The target is a Nudix hydrolase domain-containing protein.

Target sequence: MSTPTLRPAARVITLDEHDRVLLLRYEDEAGGGFWATPGGSLEPGEDYARAAAREVREELGVDDVVLGPQVAIRSSDHLVGGRPVRQVERYYIARIPAAQVRSQDATQPDEIQGWCWWSLPELSASDQSVYPIGLGDLVAAYLTHGAPLRPLQLAG

Starting minibinder: MSAKDEVLELLERVPADNKKAKVIKEFAENYPPEESLDEGQKEQFDFYVDELKRVIKKAEEAAQ

Modelled complex:
Amino acid sequence: MSTPTLRPAARVITLDEHDRVLLLRYEDEAGGGFWATPGGSLEPGEDYARAAAREVREELGVDDVVLGPQVAIRSSDHLVGGRPVRQVERYYIARIPAAQVRSQDATQPDEIQGWCWWSLPELSASDQSVYPIGLGDLVAAYLTHGAPLRPLQLAG
Amino acid sequence: MSAKDEVLELLERVPADNKKAKVIKEFAENYPPEESLDEGQKEQFDFYVDELKRVIKKAEEAAQ
């Protein structure tokens, strides 16, 4: 009996001093654009918290992040090359002053690529693709109630 | 001694105005004593042990 191969990833919901959320611009092979929280896959032997801190350092240029609580988890099953894979993403909060972010810029300055701070009203009003789904509600709940005792299970 | 207990012990040795320690203290105090920590929360406490040891070491070096 085959179980899915785990593909663990850590994501960091990055908030500045004005409660804006940092999103990175990604493009897929079809040329579509989307925004997502910083983060990425765990390296061999790495746990999620260390991966979260590493991804903040690598993607945002912040060496000494103060990693906050995990607030959410997303799990989805799919096939990679015919093999079952379970993508597991854990979402942590980090508060980072906007002036400290030195994210990697796109190499083509005539295109809209890179990163942007989004306010909650902007997230609510936008028709752009933003991941995870429900990010604005998740952040609003965190700001109102703090971290949940159990991370929220996000829809796949 | 659990990683949570070690974090709480290390926090006693950290300068009162350290921003990282303040966040870690709030994290530790927001979890109930029922010990229902999941694996990710346990991992995060292990990470915080390392972070607090770094803070203490820097503070001790600055005092020399």
């Amino acid at each position: 009996m085959s179980t899915p191969t785990l593909r663990p990833a850590a994501r960091v919901i990055t908030l500045d001093e004005h409660d804006r959320v940092l999103l990175l611009r990604y493009e897929d092979e079809a040329g579509g654009g989307f925004w997502a929280t910083p983060g990425g896959s765990l390296e061999p032997g790495e746990d999620y918290a260390r991966a979260a801190a590493r991804e903040v350092r690598e993607e945002l240029g912040v060496d000494d992040v103060v990693l906050g609580p995990q607030v959410a988890i997303r799990s989805s099953d799919h096939l990679v090359g015919g093999r079952p894979v379970r993508q597991v993403e854990r979402y942590y909060i980090a508060r980072i002053p906007a002036a400290q972010v030195r994210s990697q810029d796109a190499t083509q300055p005539d295109e809209i690529q890179g990163w942007c701070w989004w306010s909650l009203p902007e997230l609510s009003a936008s028709d752009q693709s933003v991941y995870p789904i429900g990010l604005g509600d998740l952040v609003a709940a965190y700001l109102t109630h703090g971290a949940p005792l159990r991370p929220l299970q996000l829809a796949g | 001694m659990s990683a949570k207990d070690e974090v709480l012990e290390l926090l006693e040795r950290v300068p009162a105005d350290n921003k990282k320690a303040k966040v870690i203290k709030e994290f530790a105090e927001n979890y109930p004593p029922e010990e229902s920590l999941d694996e990710g929360q346990k991992e995060q406490f292990d990470f915080y042990v390392d972070e607090l040891k770094r803070v203490i070491k820097k503070a001790e070096e600055a005092a020399q």

All structures and outcomes here come from computational prediction, with no experimental check.

Design 1 mutates the binder from Y to W at position 31 and Q to Y at position 44. Y31 grazes target P69 and L149, while Q44 hydrogen bonds to the backbone of target G68 and rests against Y92. The pair is predicted to destabilize the complex, and no reliable binding mode emerges. A bulky ring may be a poor substitute for an amide that bonds to the target backbone.

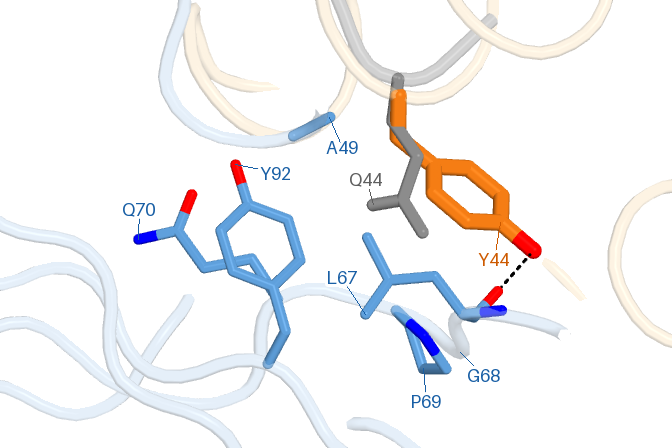
Q to Y at binder position 44 near target G68 and Y92, with the old side chain gray, the new one orange and target residues blue. In every panel, a dashed line is a polar contact in that particular model; a bond that most other predictions lack is treated as absent in the text.

Design 2 changes K to L at position 20 and E to T at position 51. K20 forms a salt bridge with target D64 and leans on V66; E51 sits near the same D64, like charge against like. Predicted affinity falls sharply, and the binder's placement is uncertain. Losing the salt bridge may outweigh any relief from repulsion.

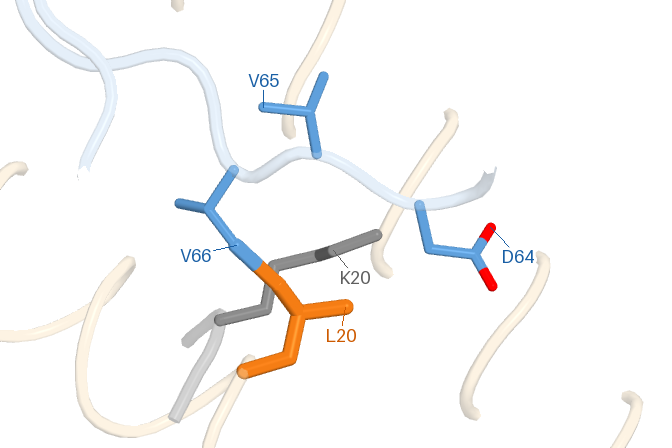
K to L at binder position 20, with target D64, V65 and V66.

Design 3 combines S to G at position 36, a loop residue whose backbone hydrogen bonds to target R150, with E to V at position 51, near target D64. It ranks lower than the starting design and lacks a dependable pose. Glycine could still make a backbone bond but may loosen the loop, and valine is a poor helix former.

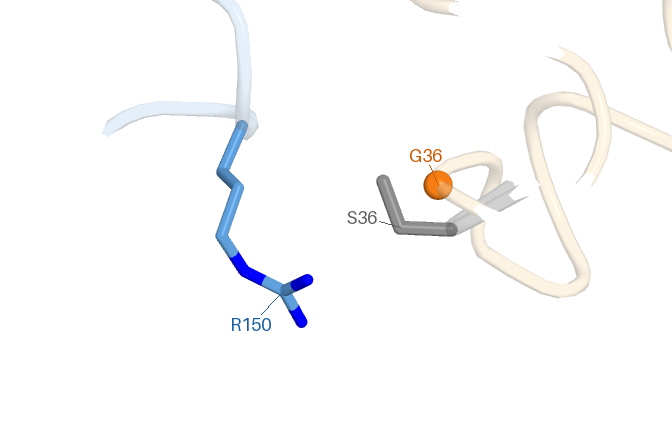
S to G at binder position 36, with target R150.

Design 4 makes S to A at position 36, beside target R150, and E to Y at position 43. E43 lies against the like-charged target D47, hydrogen bonds to the backbone of target Y48 and forms a salt bridge with R90. These mutations are predicted to be very harmful, leaving the pose unresolved. Tyrosine may fit badly where a carboxylate can accept a backbone hydrogen bond.

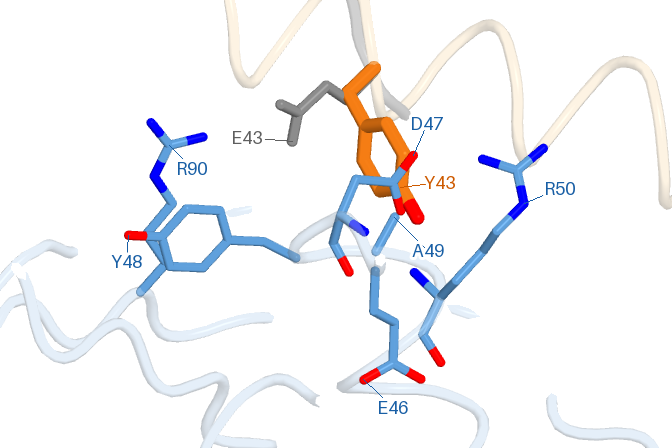
E to Y at binder position 43, overlaid on the earlier pose, with target D47, Y48 and R90.

Design 5 carries P to T at position 32 and Q to R at position 44. P32 rests on target L149, and Q44 meets target G68 and Y92. Predicted affinity decreases steeply, with no trustworthy docking. The loop may need proline's rigidity, or arginine, like tyrosine, may be too large for position 44.

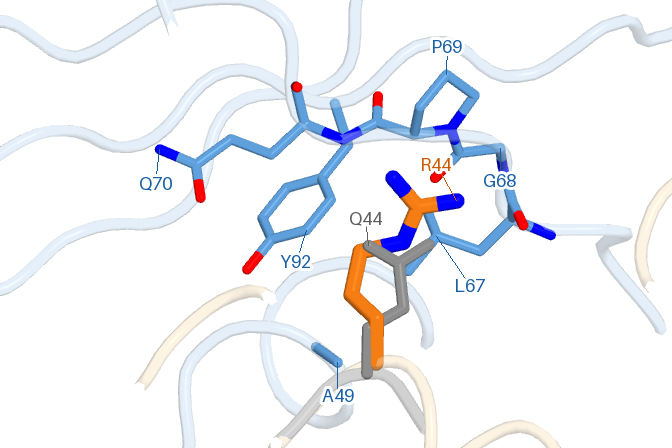
Q to R at binder position 44, overlaid on the earlier pose, with target G68 and Y92.

Design 6 has E to V at position 43, which contacts target D47, Y48 and R90, and E to Y at position 51, near target D64. The design ranks lower, and where it sits is unclear. Both mutations remove a like-charge pairing, but valine's side chain cannot hydrogen bond, which may matter more.

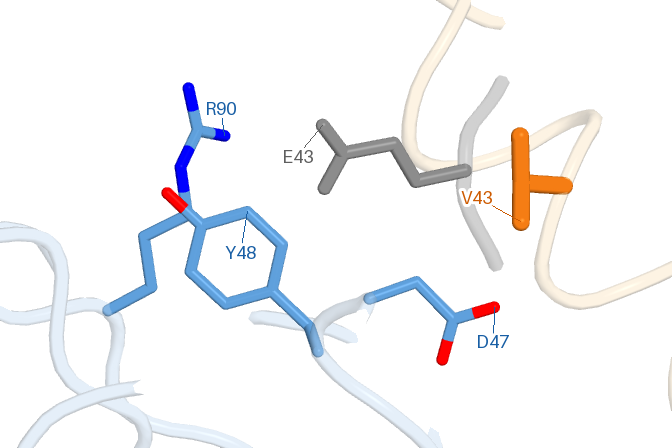
E to V at binder position 43, with target D47, Y48 and R90.

Design 7 changes D to S at position 17, which has no lasting target contact, and K to I at position 20, which touches target D64 and V66. This is predicted to destabilize the complex severely, and no firm pose appears. Both hydrophobic replacements of K20 accompany large losses, suggesting that its charge matters, although neither is tested alone.

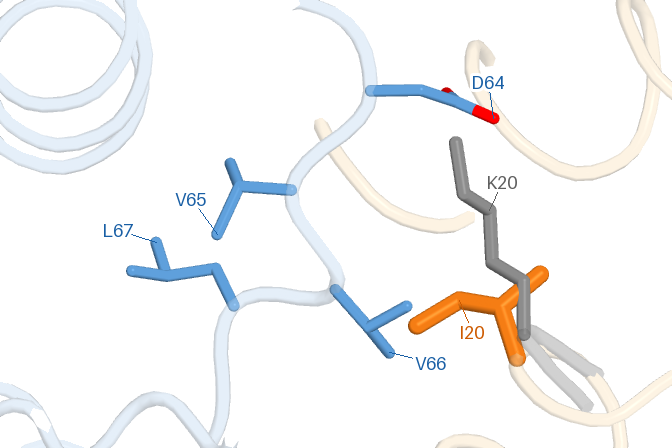
K to I at binder position 20, overlaid on the earlier pose, with target D64 and V66.

Design 8 pairs E to D at position 43, next to target D47, Y48 and R90, with E to H at position 51, next to target D64. Predicted affinity falls, and the binding mode is undetermined. Aspartate keeps the charge with a shorter reach, so it may miss R90, but the histidine could equally be responsible.

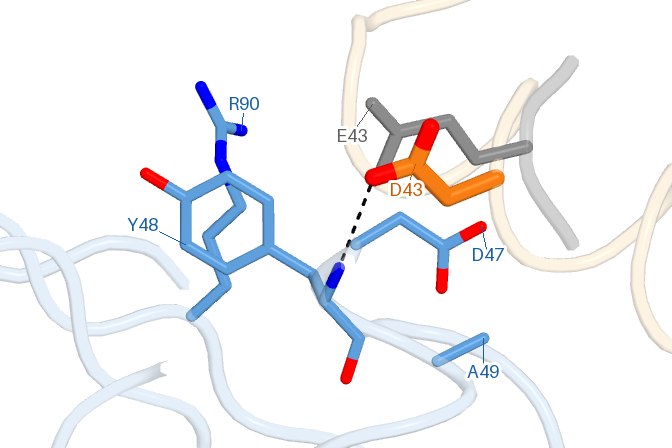
E to D at binder position 43, with target D47, Y48 and R90.

Design 9 introduces I to V at position 24 and Y to N at position 48. I24 makes no persistent target contact, while the binder's Y48 hydrogen bonds to the backbone of target L67. Predicted affinity rises sharply, making this the best design so far, and both mutations are kept.

Neither new residue touches the target consistently. Elsewhere, binder D38 takes over the salt bridge to target R90 from E43, binder D38 and Q41 settle against target P151, and binder E51 loses its close approach to D64. The smaller side chains may let the binder seat differently, though their contributions cannot be separated.

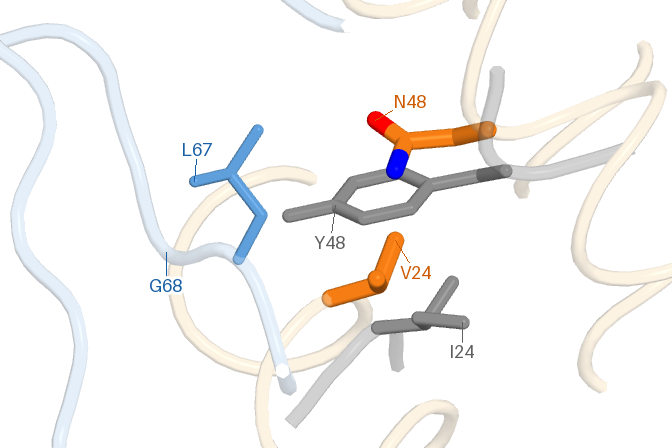
Y to N at binder position 48 and I to V at position 24, with target L67 and G68.

Design 10 makes F to D at position 27 and N back to Y at position 48. F27 lies on target G68 and P69, and N48 has no regular contact. It ranks far below the best design so far and has no convincing pose. A charge probably suits proline's nonpolar ring poorly, and restoring tyrosine may also undo the previous gain.

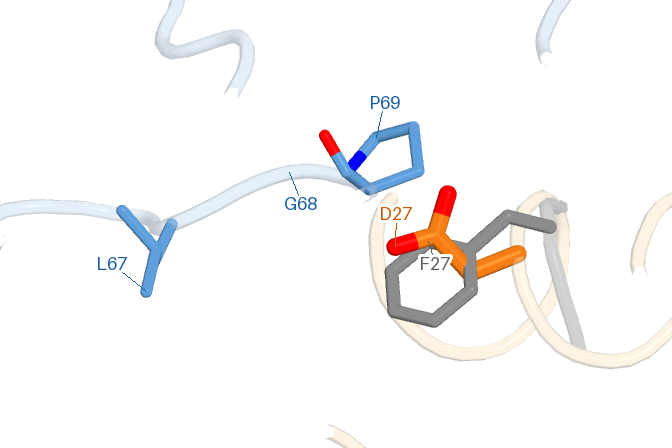
F to D at binder position 27, overlaid on the earlier pose, with target L67, G68 and P69.

Design 11 changes K to R at position 22, which has no stable target contact, and N to V at position 30, which brushes target L149. Predicted affinity decreases greatly, and the binder cannot be placed with confidence. Such sparse contacts do not explain the loss.

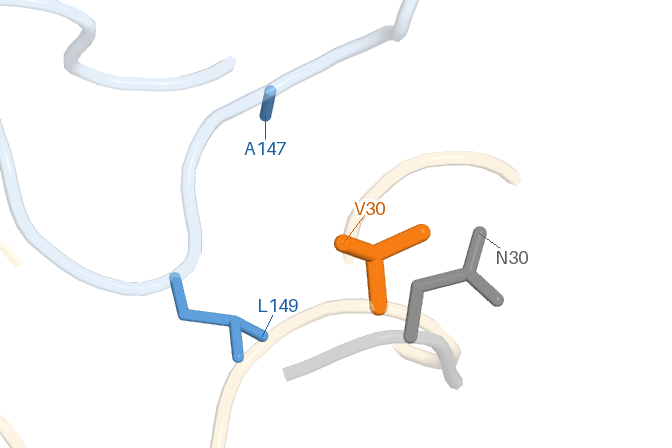
N to V at binder position 30, with target A147 and L149.

Design 12 combines N to V at position 30 with E to T at position 51. The old residues only skim target L149 and V65, respectively. The combination is predicted to be strongly harmful, with the pose again in doubt. Both new residues are beta-branched and may weaken their helices.

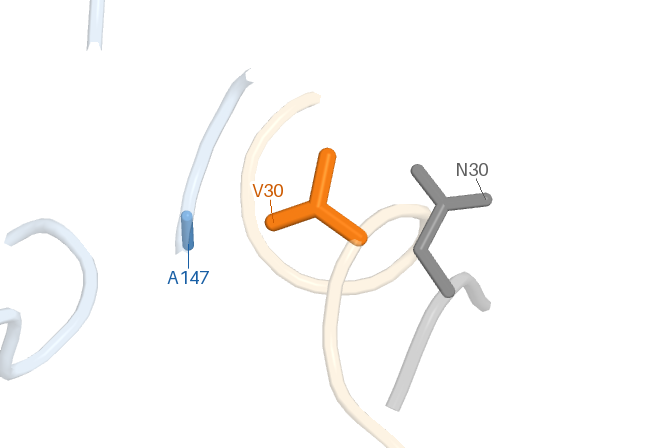
N to V at binder position 30, with target A147.

Design 13 has S to T at position 2 and K to R at position 22, neither of which holds a contact with the target. It ranks much lower and finds no reliable orientation. The contacts offer no explanation.

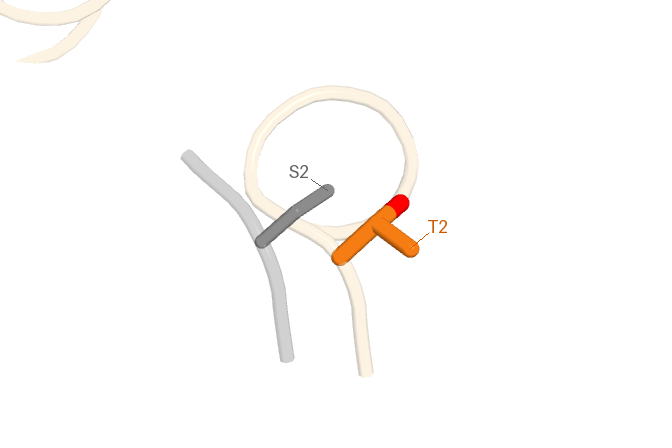
S to T at binder position 2, overlaid on the earlier pose, with no target residue close enough to draw.

Design 14 makes F to I at position 27 and Y to H at position 31. F27 covers target G68 and P69, while Y31 lightly touches target P69, Q70, A147 and P148. The pair is predicted to stabilize the complex, and this becomes the best design so far.

I27 keeps the contacts with G68 and P69, so a nonpolar side chain seems sufficient without a ring. H31 only grazes target L149. Binder D38 gains a hydrogen bond to target Q70, the backbone of binder G40 bonds to target Y92, and binder P32 reaches target R150, while Q44 loses a bond to the Q70 backbone. The benefit may come from this wider adjustment.

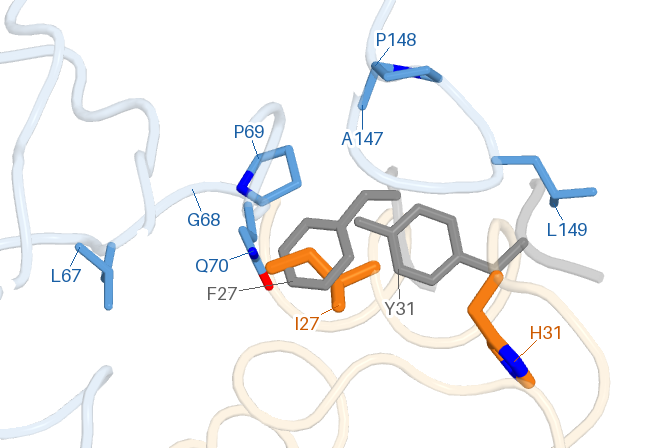
F to I at binder position 27 and Y to H at position 31, with target G68, P69, Q70 and L149.

Design 15 changes N to L at position 30 and P to Q at position 32. N30 now hydrogen bonds to the backbone of target A147, and P32 rests on target L149 and R150. Predicted affinity drops steeply. The binder adopts a different pose, with L30 against target W118 and E122 and Q32 making no sustained contact. Losing both holds on the target's C-terminal stretch may let it shift.

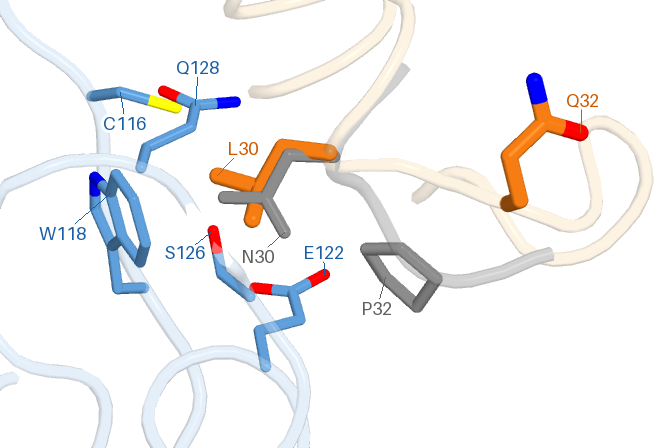
N to L at binder position 30 and P to Q at position 32, with the old binder overlaid on the new pose near target W118 and E122.

Design 16 makes H back to Y at position 31 and E to D at position 43. H31 just reaches target L149, while E43 lies against target D47 and bonds to the backbone of target Y48. Predicted affinity increases, and both mutations are kept.

Y31 now stacks on target P69 and hydrogen bonds to the Q70 backbone, while D43 preserves the contacts of E43. Binder Q41 gains contact with target Q70, while binder P32 and Q44 lose contact with target R150 and A49, respectively. Tyrosine's new contacts are a plausible source of the gain. Aspartate, part of the loss in design 8, may be acceptable now that D38 pairs with R90.

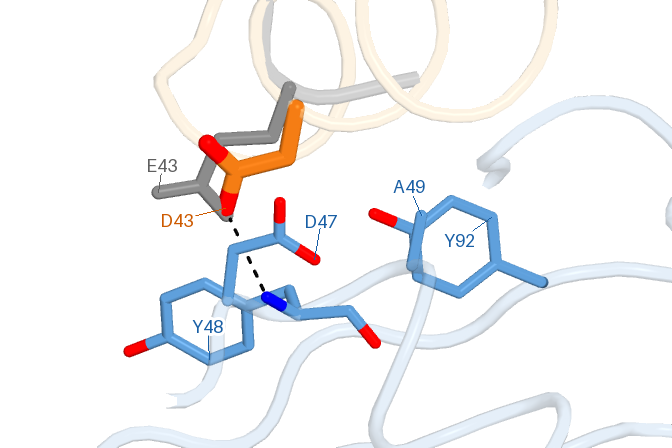
E to D at binder position 43, with target D47, Y48, A49 and Y92.

Design 16 is the best overall, ranking far above the start with a confidently predicted interface. Its net mutations are I to V at position 24, F to I at 27, E to D at 43 and Y to N at 48.

Final sequence: MSAKDEVLELLERVPADNKKAKVVKEIAENYPPEESLDEGQKDQFDFNVDELKRVIKKAEEAAQ

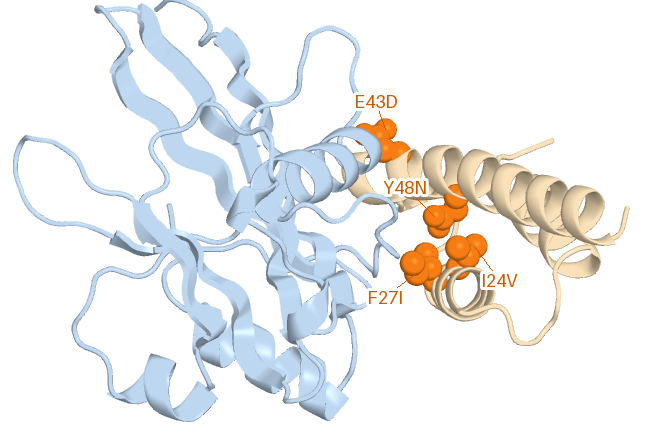
The final complex, with the target pale blue, the binder pale orange and side chains that differ from the start as orange spheres.

For this target, the predictions favor nonpolar cover over the loop from V66 to P69, supplied by binder V23, I27 and Y31. They also favor proline at binder position 32 against target L149, and retain binder F47, never varied, against target A49, R50, A53 and L67.

Exposed target backbone appears to want polar partners: glutamine at binder position 44 for L67 and G68, glutamine at 41 for Q70 and L149, and an acid at 43 for target Y48. Charges complete the modelled interface, with binder K20 and R54 meeting target D64, binder D38 meeting target R90, and binder D50 meeting target R50. The smaller V24 and N48 are favored together.

The predictions argue against hydrophobic residues at binder position 20, a charge at 27, larger residues at 44, and replacing N30 or P32. No design that removes the acid at 43 or 51 ranks higher, despite the like charges nearby. Because every mutation comes paired with another, these preferences remain inferences.